The starting design is a nanobody (VHH) that sits against a bacterial DUF4365 domain-containing protein, with all three CDRs reaching a surface made mostly of helices and loops. All structures here are computed, and each change in binding reflects a model's judgment of that variant's interface rather than a measurement.

Target: MGTLNEGSLHAALKEHYAQPGDDFEVPLDGFVIDIMRDRSGPAELLIEIQTSSFASMGSKLDRVLESHRVLLVHPIAVITVLERDGKRRKSPKRGSLLSIFDELVSMPTLLDHPNLTLDVVLVNATKRQEHDAKVRRGRGGWRTVDRRLDDIVETRRFGGVDDLASLLPAKLPAQFTTKDLADAMACRRDVAQQIAYCFRAAAIFDQIDRTRAGIIYRRTD

Starting nanobody: QVQLVESGGGVVQPGRSLRLSCAASGFTSSYGIMGWYRQAPGKQRELVASILLGSGRTNYADSVKGRFTISRDNSKNTMYLQMNSLKPEDTAVYYCARKRLFGVPLTEGNFYWGQGTQVTVSS

Co-folded model of the target and the binder:
Amino acid sequence: MGTLNEGSLHAALKEHYAQPGDDFEVPLDGFVIDIMRDRSGPAELLIEIQTSSFASMGSKLDRVLESHRVLLVHPIAVITVLERDGKRRKSPKRGSLLSIFDELVSMPTLLDHPNLTLDVVLVNATKRQEHDAKVRRGRGGWRTVDRRLDDIVETRRFGGVDDLASLLPAKLPAQFTTKDLADAMACRRDVAQQIAYCFRAAAIFDQIDRTRAGIIYRRTD
Amino acid sequence: QVQLVESGGGVVQPGRSLRLSCAASGFTSSYGIMGWYRQAPGKQRELVASILLGSGRTNYADSVKGRFTISRDNSKNTMYLQMNSLKPEDTAVYYCARKRLFGVPLTEGNFYWGQGTQVTVSS
Repeated sequence: MGTLNEGSLHAALKEHYAQPGDDFEVPLDGFVIDIMRDRSGPAELLIEIQTSSFASMGSKLDRVLESHRVLLVHPIAVITVLERDGKRRKSPKRGSLLSIFDELVSMPTLLDHPNLTLDVVLVNATKRQEHDAKVRRGRGGWRTVDRRLDDIVETRRFGGVDDLASLLPAKLPAQFTTKDLADAMACRRDVAQQIAYCFRAAAIFDQIDRTRAGIIYRRTD
Repeated sequence: QVQLVESGGGVVQPGRSLRLSCAASGFTSSYGIMGWYRQAPGKQRELVASILLGSGRTNYADSVKGRFTISRDNSKNTMYLQMNSLKPEDTAVYYCARKRLFGVPLTEGNFYWGQGTQVTVSS
């Protein structure tokens, strides 16, 4: 990811989101905005394709969200194909919608901002890899040089913290630990810990006790 | 210059009410999280209540639920704490806190703090 500036995946998503009359690569307040829709009109929308970490966007979002509505677009690869010297194989790594919490832990109140909307785009993608002697010893010497979009599987839109809360299954007990959350959401406990952190920060969960076995939560709704 | 200024503290009898205010200035964003913390002598600083400035969602310590209400007026960049049915155990210095930057973790080092206002509940 750090070796790609505008890779094929970013360009494909920008094209996917584009509509007639959009402005592209628009300078704004020292930043460059991927797509500006309905510029200067009452329905103005900035669309940002973020294929890398959310942590790097803090200053941009601070400047832009005060005066502009932003649709943030983030792809998560469900199926990844590795391509080396023209040969392809599936990666055993699988993403899911819940992978968004890898990013939300750095911005747990992101969706509390009234001008922010988030699209999580589940994709199938191909990582094109090349041999690079500078890659860490013992890792085979392969570096990802591009990611391309193979398919869009699903898009989930979050317009606020209530949309995040809708991820919670009905079978979640009234009081629960992160183990109970992991079981209910069918995810690893470390992912459930990320969810609990984000939902506590967004006031979706309330902490009602702290025991030696862990924190006890309940929903605030 | 970022600034948080608390007001409204004082000395009151048990069962009475006080209203604290925190005026914020110098922040570039109108949104984020603010809260009230308190510290009694010899005790750790503890969260009393917090509010998300966007949605208005709130959180309360168990010891104050039903008695205290946090609110905000975004047009005045001011946060309030209405403290009803005050108890001697509520005696503390009350601090206003606000998140320093959008997109950073919610740890104490990432908050700006006011100077504090004393609340004393005694007969």

Numbering is sequential along each chain, not an antibody scheme. In CDR1, S30 hydrogen-bonds to target E66, and Y31 rests against target H113 and P114. In CDR2, L52 lies against target T109, D112 and A202, G54 and S55 hydrogen-bond to that same D112, and R57 forms a salt bridge with target D162. In CDR3, F102 sits among target L61, L65 and L110, while L106 meets target P108 and A201. Framework K65 pairs with target D206.

Each design is built on and compared with the best so far, called the template, which is initially the starting nanobody.

With L52H+N59Q, predicted binding is greatly reduced. The model cannot place this nanobody reliably, so there are no new contacts to read. Binder L52 has close target neighbors in the template while N59 only brushes the surface, making the polar ring at 52 a plausible but unproven cause.

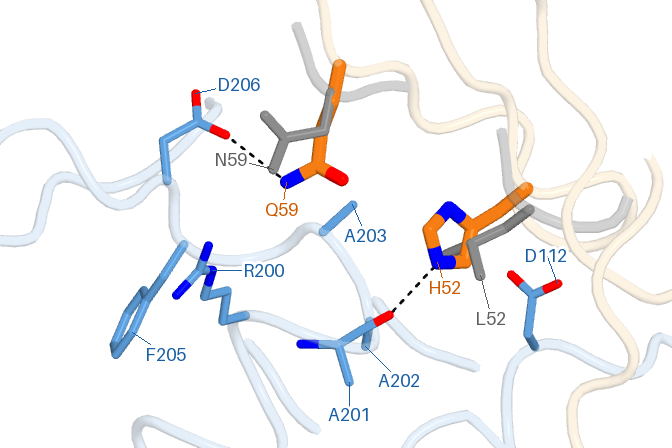
L52H+N59Q near target D112, A202 and D206, with old side chains gray, new ones orange and target residues blue. The close-ups each come from a single predicted structure, whose polar contacts are dashed; only those that persist from model to model count as bonds in the text.

Y31I+R57V is computed to be strongly unfavorable, again without a dependable structure. Valine has neither the charge nor the reach to keep the salt bridge to target D162, and isoleucine removes the ring lying against target H113 and P114. Either loss could matter.

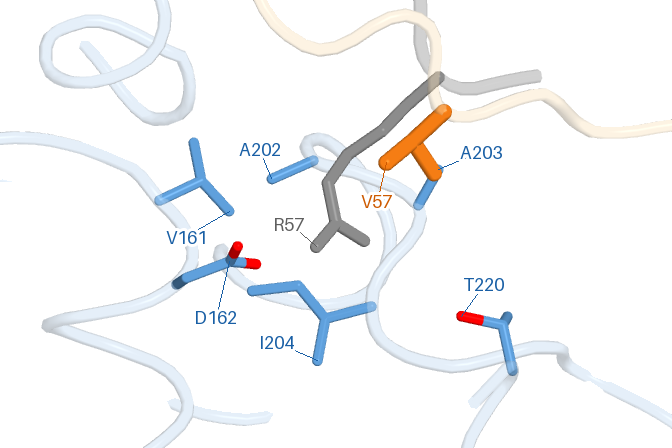
R57V beside target V161, D162 and A203.

Y31T+G54F+L106I reduces predicted binding. Binder T31 keeps the tyrosine's neighbors, but F54 trades a backbone hydrogen bond to target D112 for packing along D112, H113 and P114. Binder I106 loses steady contact, and S30 lets go of target E66. Hydrogen bonds gained by binder N59 and K65 apparently do not compensate.

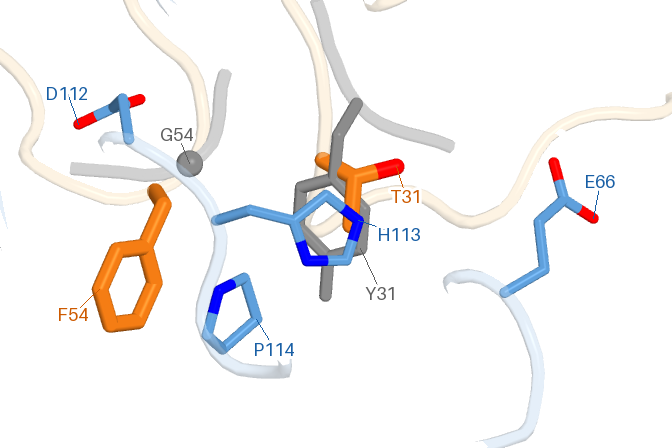
Y31T+G54F near target E66, D112, H113 and P114.

For L52F+L53V+G103S, predicted binding is sharply reduced, and no reliable complex emerges. Binder L53 and G103 only graze the target in the template, so suspicion falls on the larger ring at 52, although its effect is not isolated.

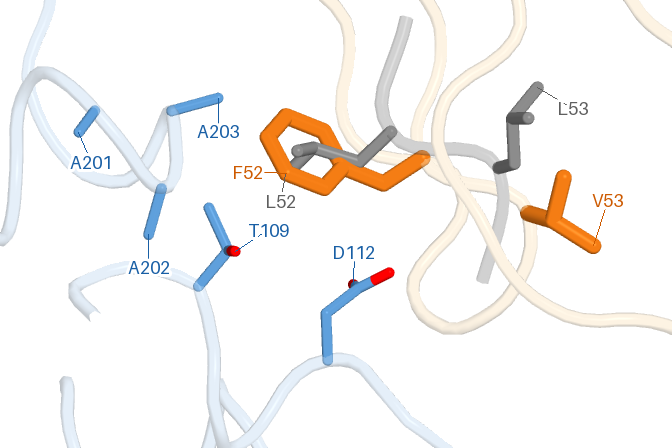
L52F+L53V beside target T109, D112 and A202.

S30G+F102Y is computed to be unfavorable. Glycine gives up the hydrogen bonds to target E66. Binder Y102 keeps target L61 but exchanges L65 and L110 for G58, D62 and M107, perhaps because its hydroxyl is poorly suited to a cluster of leucines.

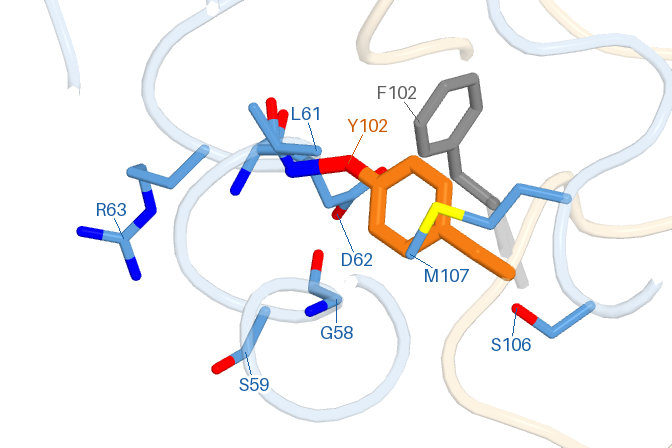
F102Y among target G58, L61, D62 and M107.

With N59Q+R100K+L101G, predicted binding is improved, and all three substitutions enter the template. Where asparagine only skims the target, binder Q59 lies against target A203 and hydrogen-bonds to D206 and the F205 backbone. An extra methylene plausibly brings the amide within reach. Binder positions 100 and 101 make little or no contact before or after, so Q59 is the most visible explanation, though it cannot take sole credit.

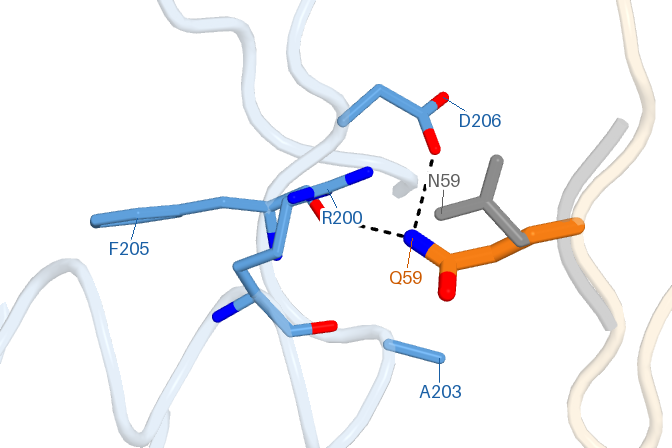
N59Q beside target R200, A203, F205 and D206.

On this template, S30G+L52F+G103S reduces predicted binding. Binder F52 adds contact with target A203, and S103 gains hydrogen bonds to target G58 and D62. However, binder G30 makes no steady contact, G54 and S55 lose their backbone bonds to target D112, and R57 loses its bond to target A203. The bulkier ring may be pushing CDR2 out of position, which would show how added contacts can displace more useful ones.

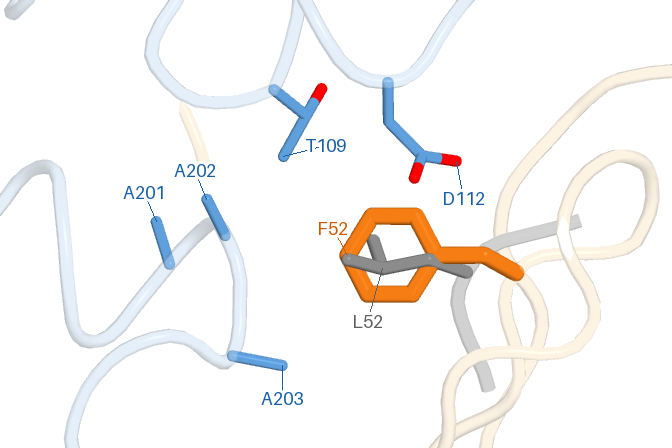
L52F against target T109, D112, A202 and A203.

T28S+K99E is computed to be favorable and becomes the template. Binder residue 28 stays at the fringe of target E66, while E99 touches and hydrogen-bonds to target T109, where lysine has no steady partner. Binder Y31 also gains a bond to target D62, and the G32 backbone one to target D112, though S30 loses its backbone bond. Removing a lysine near this acidic surface may matter as much as adding glutamate.

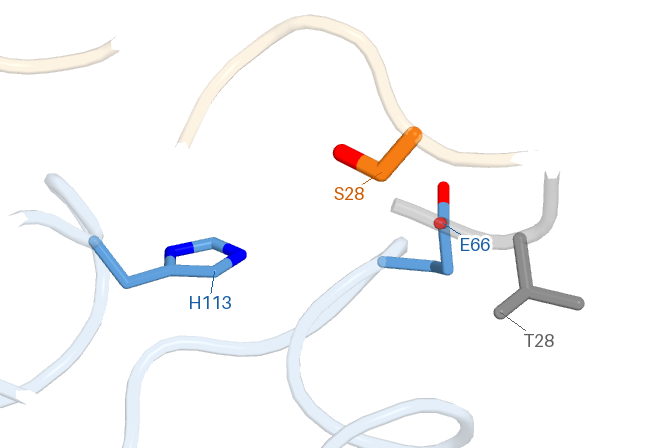
T28S near target E66 and H113, with the old binder laid onto the new pose.

G32K+E99Q leaves predicted binding essentially unchanged, so the template stays. Binder K32 swaps a backbone bond to target D112 for a salt bridge with target D62, which loses its bond to binder Y31. Neutral Q99 still hydrogen-bonds to target T109, so that bond does not require a charge. The gains and losses may simply cancel.

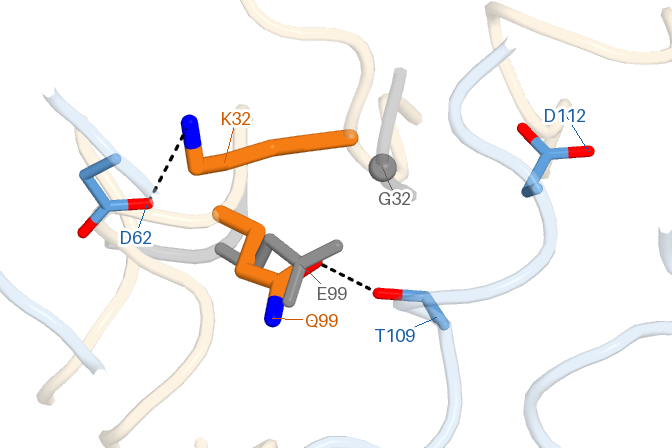
G32K+E99Q near target D62, T109 and D112.

Predicted binding is also about the same with I33M+L53E, which is not carried forward. Binder residue 33 loses its contact with target T109, and residue 53 its backbone bond to target D112. In possible compensation, binder Q59 gains a bond to the target R200 backbone, and K65 a salt bridge with target D206.

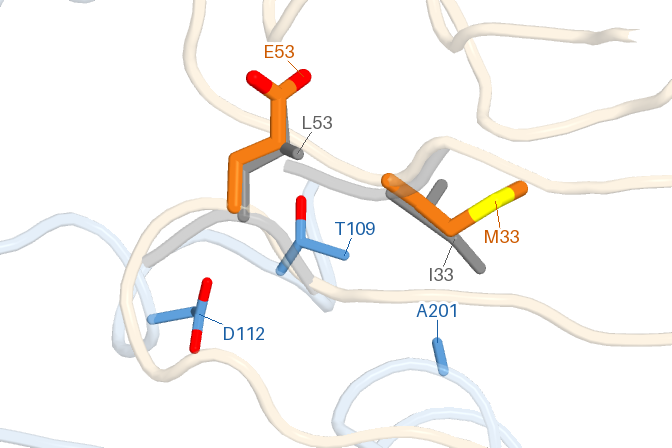
I33M+L53E near target T109, D112 and A201.

Y31H+Q59F+E99N greatly reduces predicted binding. Binder F59 rests against target R200 and D206, but its ring cannot reproduce glutamine's hydrogen bonds. Binder H31 keeps target H113 while losing the bond to D62, and N99 hardly reaches target T109. All three positions shed polar contacts, so the cost may be shared.

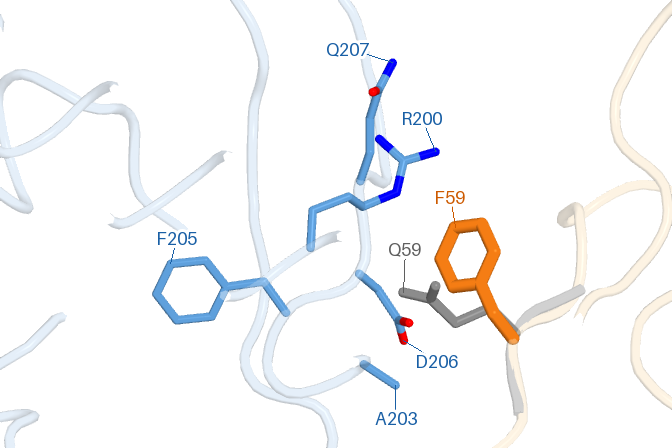
Q59F beside target R200, F205 and D206.

E99S+L106P improves predicted binding, and both substitutions join the template. Binder S99 has no steady contact, suggesting that the bond to target T109 is dispensable. Binder P106 meets target A201 in place of leucine's contact with P108, while S30 regains its backbone bond to target E66 and Y31 returns to target P114. Other bonds are lost, so contacts alone do not explain the gain. Proline may help by stiffening CDR3.

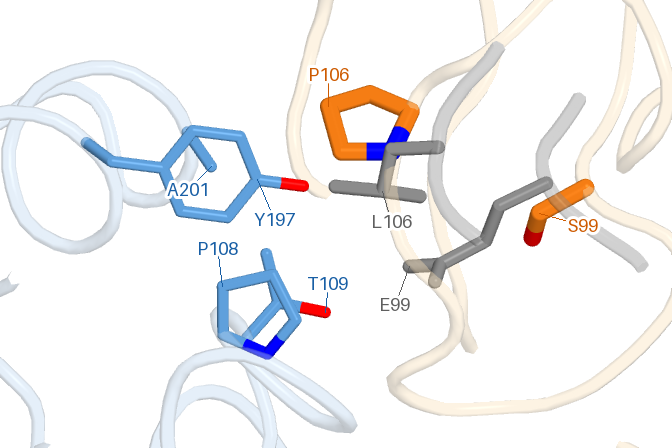
E99S+L106P near target P108, T109 and A201.

L52W+S55T is computed to be highly unfavorable. Binder T55 preserves the hydrogen bonds to target D112, while W52 leaves target T109 and adds A201 and A203, including a bond to the A201 backbone. These contacts do not account for so large a drop, though strain from fitting the indole or the branched threonine is possible.

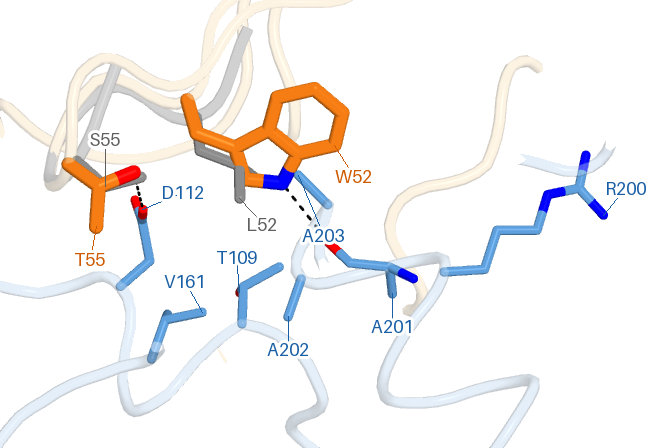
L52W+S55T beside target T109, D112, A201 and A203.

With S28R+G54R+G101A, predicted binding is much reduced. Binder positions 28 and 101 remain peripheral, but R54 leans on target P114 and loses the backbone bond to D112. The bonds from binder S30 to target E66 and from binder Q59 to target D206 also disappear. As with G54F, a side chain here may disturb a turn that suits glycine, even when its charge complements the nearby aspartate.

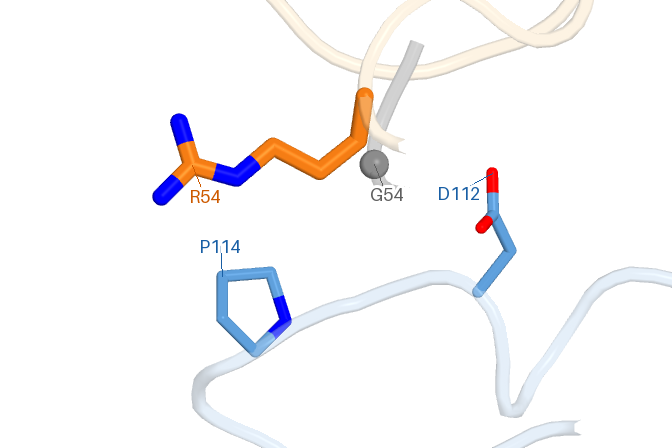
G54R beside target D112 and P114.

G32R+L52H strongly reduces predicted binding and leaves the nanobody's placement uncertain. Histidine again replaces the leucine lying against target T109 and A202, and arginine adds bulk near target D112. The resemblance to the earlier L52H design points tentatively to position 52.

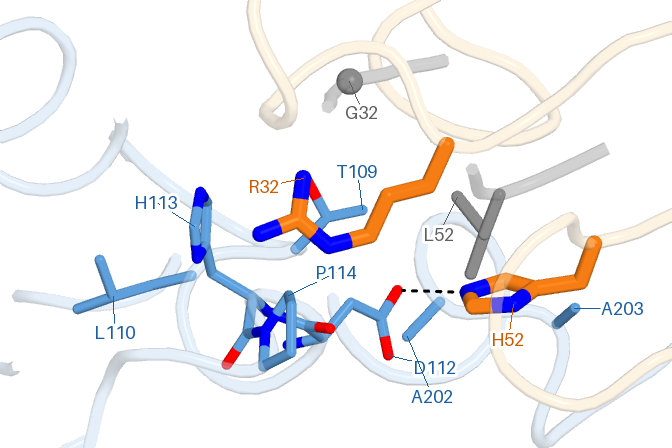
G32R+L52H near target T109, D112, H113 and A202.

L52D+R57F is computed to be very unfavorable, with no trustworthy pose to inspect. Aspartate would put a negative charge next to target D112, and phenylalanine cannot form the salt bridge with target D162, so both probably suit this acidic patch poorly.

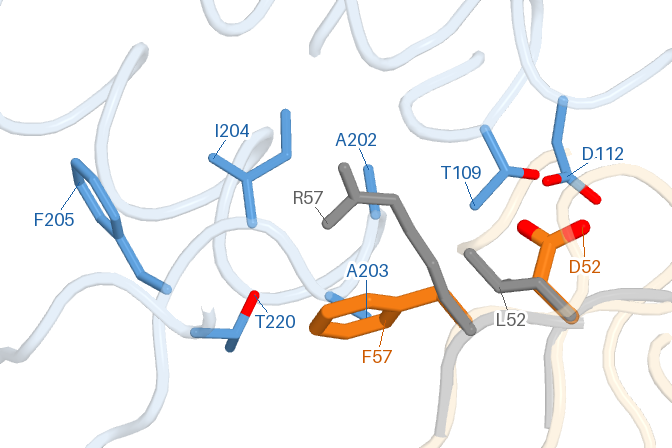
L52D+R57F near target D112, A202 and A203, with the variant laid onto the earlier design's pose.

The best design overall is therefore T28S+N59Q+K99S+R100K+L101G+L106P relative to the start. Its predicted binding is greatly improved, and its interface is modelled with confidence.

Final nanobody: QVQLVESGGGVVQPGRSLRLSCAASGFSSSYGIMGWYRQAPGKQRELVASILLGSGRTQYADSVKGRFTISRDNSKNTMYLQMNSLKPEDTAVYYCARSKGFGVPPTEGNFYWGQGTQVTVSS

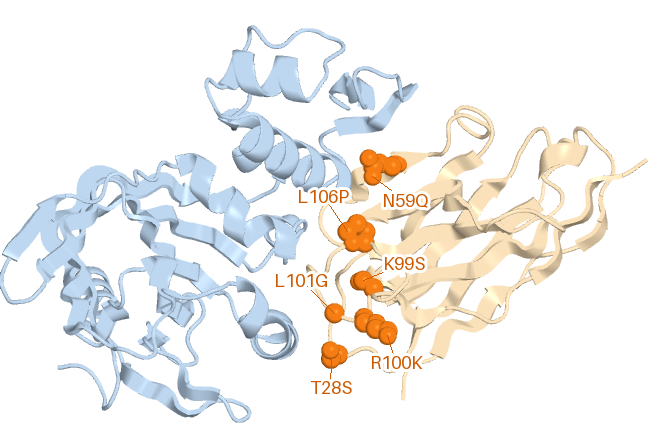
The whole final complex, with the target pale blue, the binder pale orange and side chains that differ from the start as orange spheres.

The predictions favor a binder anchored through CDR2, though the substitutions always come in groups, so each position's preference is an inference. They point to a medium-sized aliphatic leucine at 52 against target T109 and A202, with glycine at 54 and a small hydroxyl side chain at 55 bonding to target D112. Position 57 appears to need a long, positive side chain for target D162, and position 59 a glutamine amide that reaches target D206 and the nearby backbone.

Around that core, the predictions favor binder S30 bonding to target E66, an aromatic Y31 against target H113 and P114, and a nonpolar F102 by target L65 and L110. Small S99 paired with P106 suits CDR3, while binder positions 33 and 53 tolerate some change. The changes to avoid are those seen only in designs with reduced predicted binding: rings or negative charge at 52, bulky side chains at 54, glycine at 30, and hydrophobic replacements at 57 or 59.